A nanobody against a DUF6271 family protein from Vibrio lentus

The binder covered a surface of the target built around a strand and its neighbouring helices, with a hydrophobic patch on one side, a glutamine-bearing helix on the other, and charged residues along the rim. Every structure here was computed, and each effect described came from a model's assessment of the predicted interface rather than from measurement.

Target sequence: MRNVCLSLPTNRECKEAIKLLAYEAEYANRKFDINIKLLILDTSPKLVAQDNQSVLQSLKNDLSIEIIYLNEKEQDKLISDIIKNSGVEKPEKATYLMSPKGVSYGACTNRAFLISSAMGCDILLRAGFHFE

Starting nanobody: QVQLVESGGGLVQAGGSLRLSCAASGRTFSFYSMGWFRQAPGKERDIVAAISAILGDIYYADSVKGRFTISRDNAKNTVYLQMNSLKPEDTAVYYCNADTIFPDFNDMKGSWGQGTQVTVSS

The predicted pose of the binder on its target:
Amino acid sequence: MRNVCLSLPTNRECKEAIKLLAYEAEYANRKFDINIKLLILDTSPKLVAQDNQSVLQSLKNDLSIEIIYLNEKEQDKLISDIIKNSGVEKPEKATYLMSPKGVSYGACTNRAFLISSAMGCDILLRAGFHFE
Amino acid sequence: QVQLVESGGGLVQAGGSLRLSCAASGRTFSFYSMGWFRQAPGKERDIVAAISAILGDIYYADSVKGRFTISRDNAKNTVYLQMNSLKPEDTAVYYCNADTIFPDFNDMKGSWGQGTQVTVSS
């Protein structure tokens, strides 16, 4: 069975997008018997991120899919840990290049790849992009 | 969903110690906030301790602070509860909980284990 990660990177309020993606992923999981996980990578300011995350509590009882939400601090820590354990020659530089310090769209994509791989996913789909 | 199996419960005299373990399945363990809850007969299930997934923030109920220690080992997919200075009022079934949606230590929902009995005799 293929393990699919559907990712939503955001730096702004997106509660309705989260709901839409969660229900669509749940439908696809049930209809096509695909193991889908939803990964939300939120770099919004703290209060906006808390608000975005709050919608997931309301969805818990409706959904069987696995949903992972990471705020910016959690993303930074996780990426640093992955790189540190990888044995790469220049881990500090690799960590910086993967950082979502607000300006790098390439870093956001690379972080989604690393995190989805750590989740055990074979396929990464990004909202607004299809990518295998 | 993650599958959880608790172990390490038993009968112990007041003042004694026990170490509970909760083994988890799957590759996503490191993304789960983990908690220990307990339920005495006729009572609701109450939080005992929790540890967040990525950042490792820790919460303890006031009734166990200083006596219990929660820890996790992501390499072994296991969370632990070291229980020291046990009291008869600690007698309960102890449950392991895992949740990826909300690292809210006061309202952890998600996957639950089957529980392990801890009995502290006076």

Residues were numbered sequentially along each chain, without an antibody numbering scheme. At the start, the binder's CDR1 reached the hydrophobic patch and target Glu66, CDR2 lay against the helix carrying Glu74 and Lys77, and CDR3 ran between the strand at Ile67 and the helix carrying Gln53 and Gln57. All swaps were in the binder. Each mutant was made from and compared with the current lead, initially this starting design.

L55M, in CDR2, was predicted to be about neutral. Binder Leu55 had rested against target Lys73, Glu74 and Lys77, and methionine kept Glu74 and Lys77 but let go of Lys73. Either side chain could presumably lie along the carbon stems of these charged residues. The lead kept leucine.

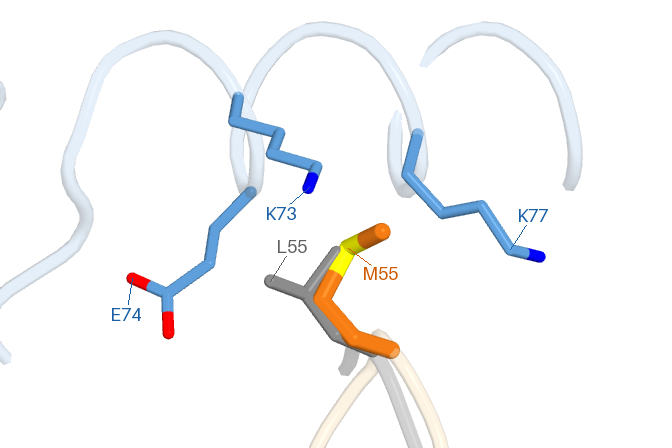
L55M beside target Lys73, Glu74 and Lys77, with the old side chain in gray, the new one in orange and target residues in blue. In every panel, a dashed line is a polar contact in that particular model; the description keeps to bonds found in a majority of the models.

F31D in CDR1, together with D99Q in CDR3, gave a large predicted loss, and the mutant could not be placed on the target with confidence. Binder Phe31 had sat among target Ile68, Leu78, Ile115, Ala118 and Met119, while Asp99 had formed a salt bridge with target Lys60. Burying a carboxylate in that greasy patch would be costly, and glutamine lacks the charge for a salt bridge, so either swap could have contributed.

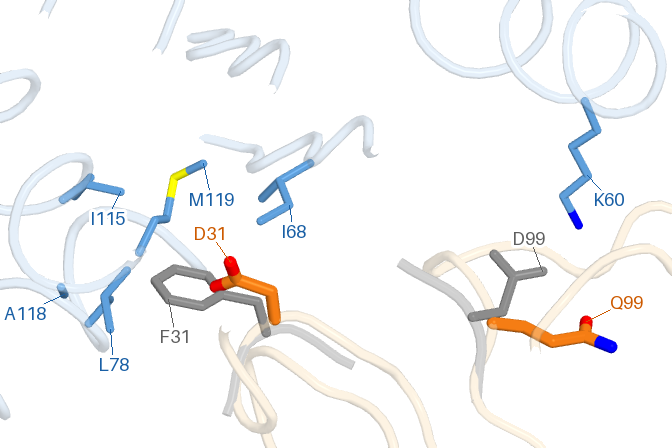
F31D and D99Q laid onto the earlier design's pose, with target Lys60, Ile68, Leu78, Ile115, Ala118 and Met119.

The calculation strongly disfavored I54F, in CDR2. Binder Ile54 had nestled against target Glu74, Lys77 and Leu78, whereas phenylalanine left the model without a reliable binding arrangement. The larger, rigid ring may not have fitted against this helix.

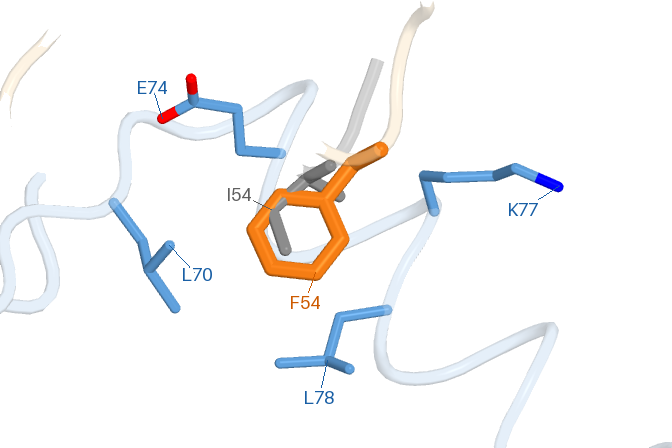
I54F near target Leu70, Glu74, Lys77 and Leu78.

With Y32L, in CDR1, the modelled interaction got weaker. Binder Tyr32 had both leaned on target Glu66 and hydrogen-bonded to it, but leucine made no consistent contact with the target. Its shorter side chain, with no hydroxyl, probably had little to offer a carboxylate.

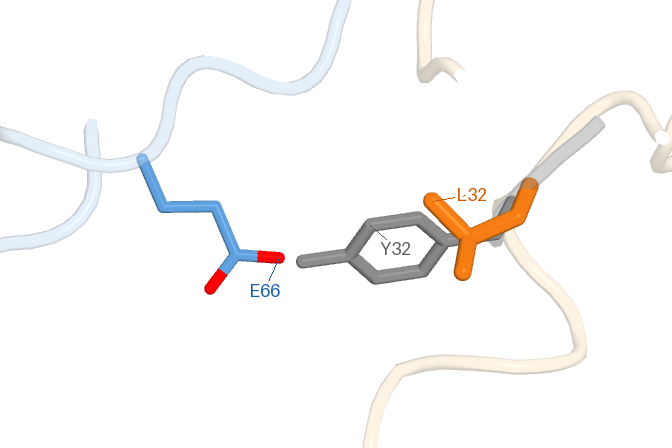
Y32L next to target Glu66.

The pair F31W and F102W was predicted to weaken binding. Binder Trp31 stayed in the hydrophobic patch but lost target Ile68, and nearby binder Thr28 lost its hydrogen bond to Glu66. In CDR3, Phe102 had lain against target Gln53 and Gln57, whereas Trp102 made only a backbone hydrogen bond to Gln53. Extra bulk apparently bought no better fit, though the cost could not be assigned to either tryptophan.

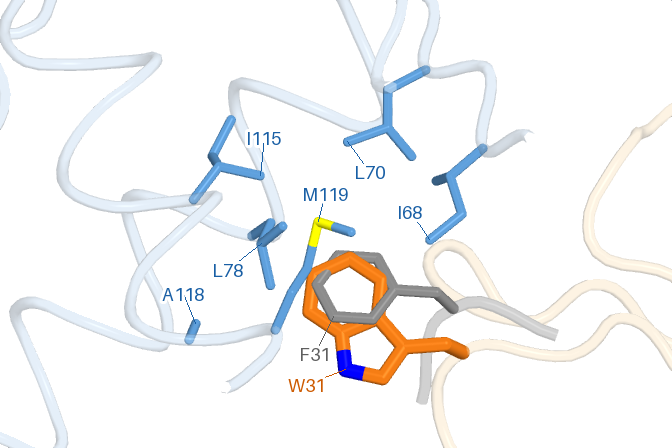
F31W among target Ile68, Leu70, Leu78, Ile115, Ala118 and Met119.

S30R with F102L produced a predicted gain. In CDR1, Ser30 had made no lasting contact, and arginine just grazed target Leu78, Asp81, Ile82 and Ala118. At binder position 102, the ring's contact with the two glutamines gave way to a hydrogen bond from the leucine backbone to Gln57. That bond, or a positive charge near Asp81, might have helped, but neither swap was tested alone. This mutant became the current lead.

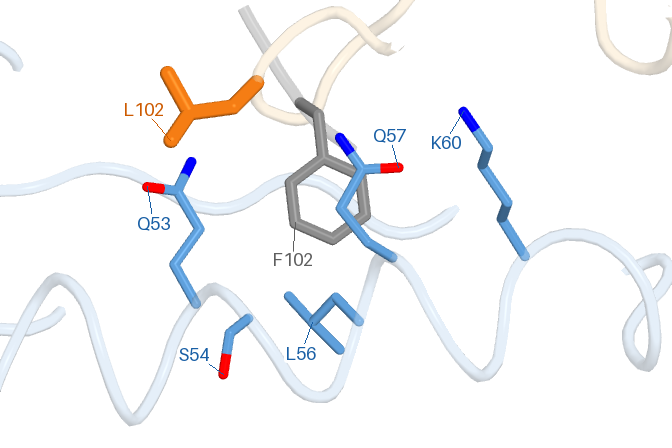
F102L beside target Gln53, Ser54, Leu56, Gln57 and Lys60.

T100S, in CDR3, was predicted to strengthen binding. Like threonine, serine hydrogen-bonded to the backbone of target Ile67 and touched Ile68. It also added a backbone-to-backbone hydrogen bond with target Tyr69, and binder Ile101 now met Tyr69 as well. Removing a methyl group seemed to let the loop settle closer to the strand. Ser100 was carried forward.

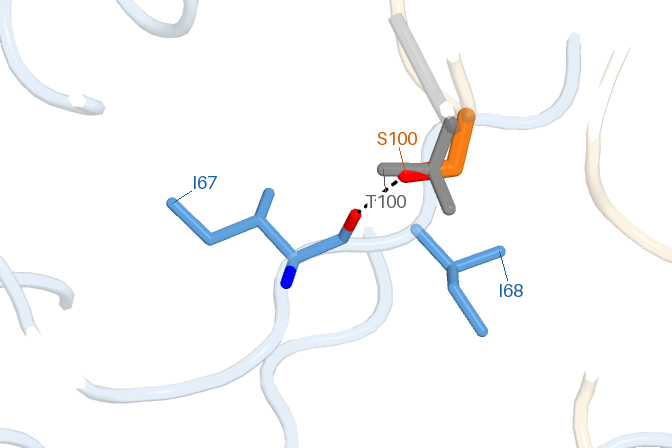
T100S against target Ile67 and Ile68.

The calculation disfavored I101H. In the current lead, binder Ile101 contacted target Gln53, Leu56, Gln57, Ile67 and Tyr69, and its backbone hydrogen-bonded to Gln53. Histidine reached only Leu56 and Lys60. Binder Ser100 lost its contact with Ile68 and its bond to Tyr69, while Asp99 lost the hydrogen bond it was by then making to target Gln57. A flat, polar ring was probably a poor substitute for an aliphatic wedge between helix and strand.

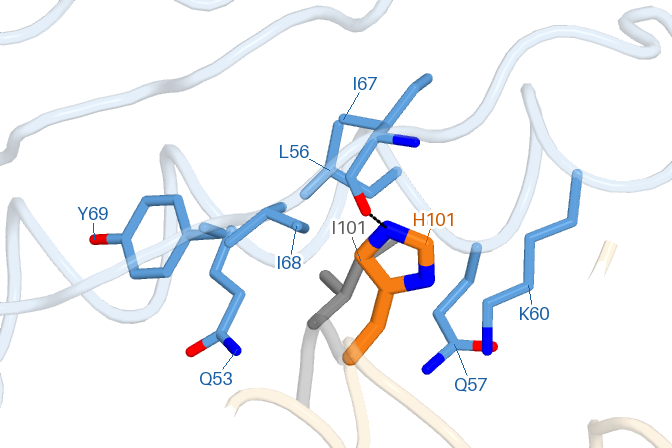
I101H among target Gln53, Leu56, Gln57, Lys60, Ile67, Ile68 and Tyr69.

Combining T28S and F31L in CDR1 was predicted to be strongly deleterious. Binder Thr28 had fitted against target Lys37, Glu66, Ile68 and Met119 and hydrogen-bonded to Glu66; serine only brushed Lys37, Glu66 and Met119. Leu31 kept Ile68, Leu78 and Met119 but lost Leu70, Ile115 and Ala118. The binder shifted, and its Ile101 no longer lay against target Gln53 or Tyr69. The two smaller side chains together probably left the patch underfilled.

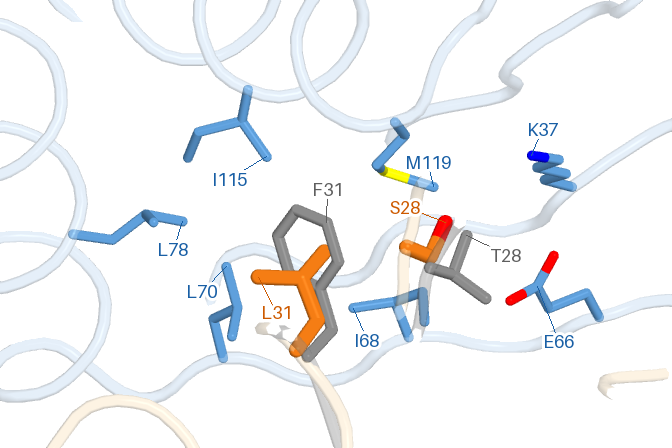
F31L and T28S with target Lys37, Glu66, Ile68, Leu70, Leu78, Ile115 and Met119.

L102G and P103S, adjacent in CDR3, were together predicted to be beneficial. Binder Leu102, which in the current lead rested on target Gln53 and Gln57, gave way to a glycine whose backbone hydrogen-bonded to Gln53. Position 103 stayed peripheral, its faint contact moving from Gln53 to Gln57. A more flexible loop may have presented its backbone better, although the contacts alone did not establish this. Both swaps entered the lead.

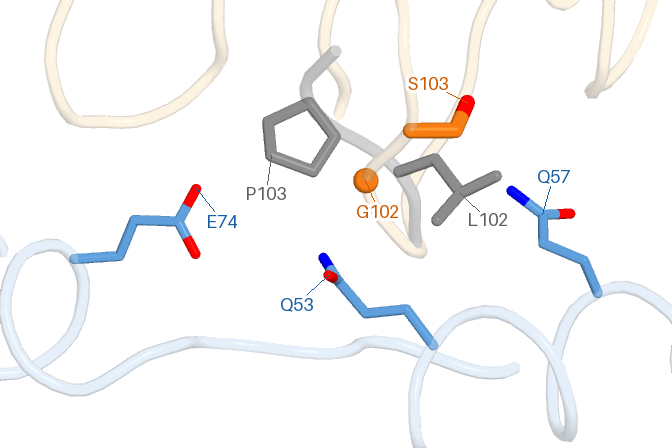
L102G and P103S near target Gln53, Gln57 and Glu74.

For S100Y with S111W, the modelled interaction got much weaker. Binder Tyr100 lay against target Glu66 and Ile67, without serine's hydrogen bonds to the strand. Binder Thr28 and Tyr32 no longer fitted against Glu66, and Asp99 lost its bond to Gln57. At the end of CDR3, Ser111 had skimmed target Lys60, and tryptophan found no stable partner. Crowding at position 100 was a plausible cause, but a contribution from Trp111 could not be excluded.

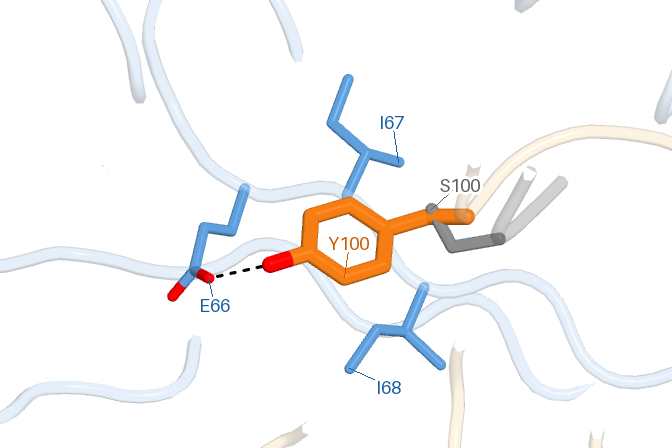
S100Y beside target Glu66, Ile67 and Ile68.

D99H plus S103T brought a predicted loss. Histidine gave up the hydrogen bond from binder Asp99 to target Gln57 without a dependable replacement, and Thr103 made glancing contact with target Asn71 and Glu74 instead of Gln57. The backbones of binder Ile101 and Gly102 lost their bonds to Gln53, and Lys109 left Gln57. Ile101 gained a backbone bond to Gln57, apparently too little to compensate.

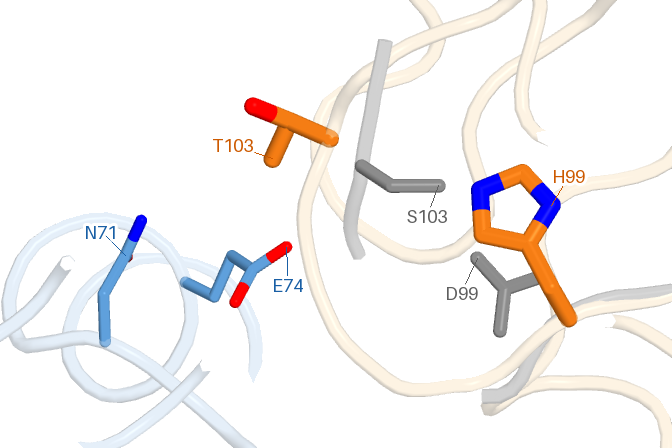
S103T and D99H, with the old binder laid onto the new pose, near target Asn71 and Glu74.

S100V was predicted to weaken binding greatly. Valine only grazed target Ile67, making neither of serine's hydrogen bonds. The disturbance spread: binder Phe31 lost Leu70, Tyr32 no longer leaned on Glu66, and Asp99 lost its bond to Gln57. Valine is close to threonine in shape, and threonine had held the bond to Ile67, which suggested that the hydroxyl mattered here.

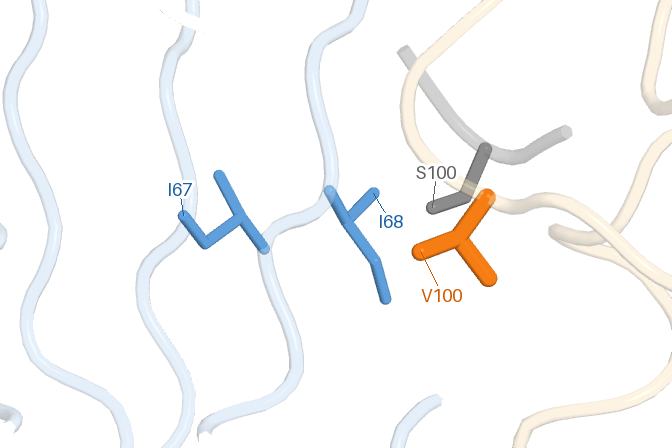
S100V next to target Ile67 and Ile68.

A large predicted loss followed T28M with D99L. Binder Met28 kept threonine's neighbours but not its hydrogen bond to target Glu66, and Leu99 dropped the bond to Gln57 and had no regular partner. Binder Ser100 lost its bond to Ile67 and its contact with Ile68, and Phe31 lost Leu70. New salt bridges joined binder Asp107 to target Lys60 and binder Lys109 to target Glu66, and binder Arg27 hydrogen-bonded to the backbone of target Ser117. These outlying gains seemingly could not offset the central losses.

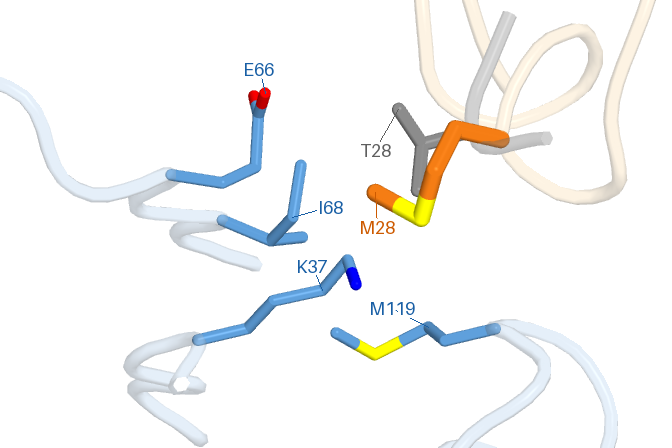
T28M among target Lys37, Glu66, Ile68 and Met119.

With S100N, the modelled interaction got weaker. Asparagine preserved the hydrogen bonds to target Ile67 and Tyr69 and added one to Lys60, but no longer sat against Ile68. Binder Thr28 also lost Ile68, Ile101 lost Tyr69, and Asp99 lost its bond to Gln57. The amide appeared to satisfy the strand's polar groups while being too large for the surrounding fit.

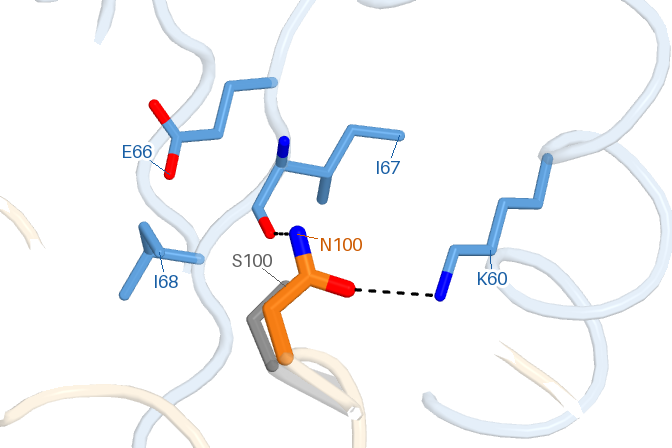
S100N near target Lys60, Glu66, Ile67 and Ile68.

The best design overall carried S30R, T100S, F102G and P103S. Its interface was modelled with confidence, and it showed a large predicted gain over the start.

Final nanobody: QVQLVESGGGLVQAGGSLRLSCAASGRTFRFYSMGWFRQAPGKERDIVAAISAILGDIYYADSVKGRFTISRDNAKNTVYLQMNSLKPEDTAVYYCNADSIGSDFNDMKGSWGQGTQVTVSS

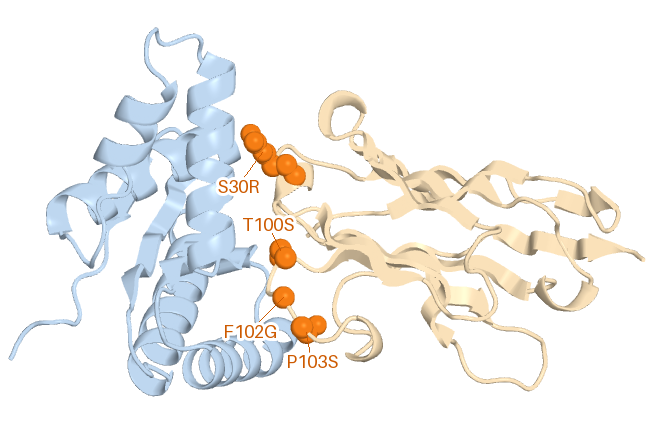
The final complex, with the target in pale blue, the binder in pale orange and side chains that differ from the start as orange spheres.

Taken together, the predictions favored a small polar residue at binder position 100, against the target strand from Ile67 to Tyr69. Serine did best, ahead of threonine and asparagine, while valine was strongly disfavored. Beside it they favored aliphatic Ile101 between strand and helix, and Tyr32 hydrogen-bonded to target Glu66. In CDR2, isoleucine suited position 54, and position 55 accepted leucine or methionine.

On the evidence of paired swaps only, the predictions also favored Phe31 in the hydrophobic patch around target Leu78 and Met119, Thr28 bonded to Glu66, Asp99 facing Gln57, and a flexible Gly102 and Ser103 near Gln53, with Arg30 at least compatible with the rim. They argued against a charge or a change of size at position 31, aromatic rings at 54, 100 or 101, and trading central hydrogen bonds for salt bridges at the edge.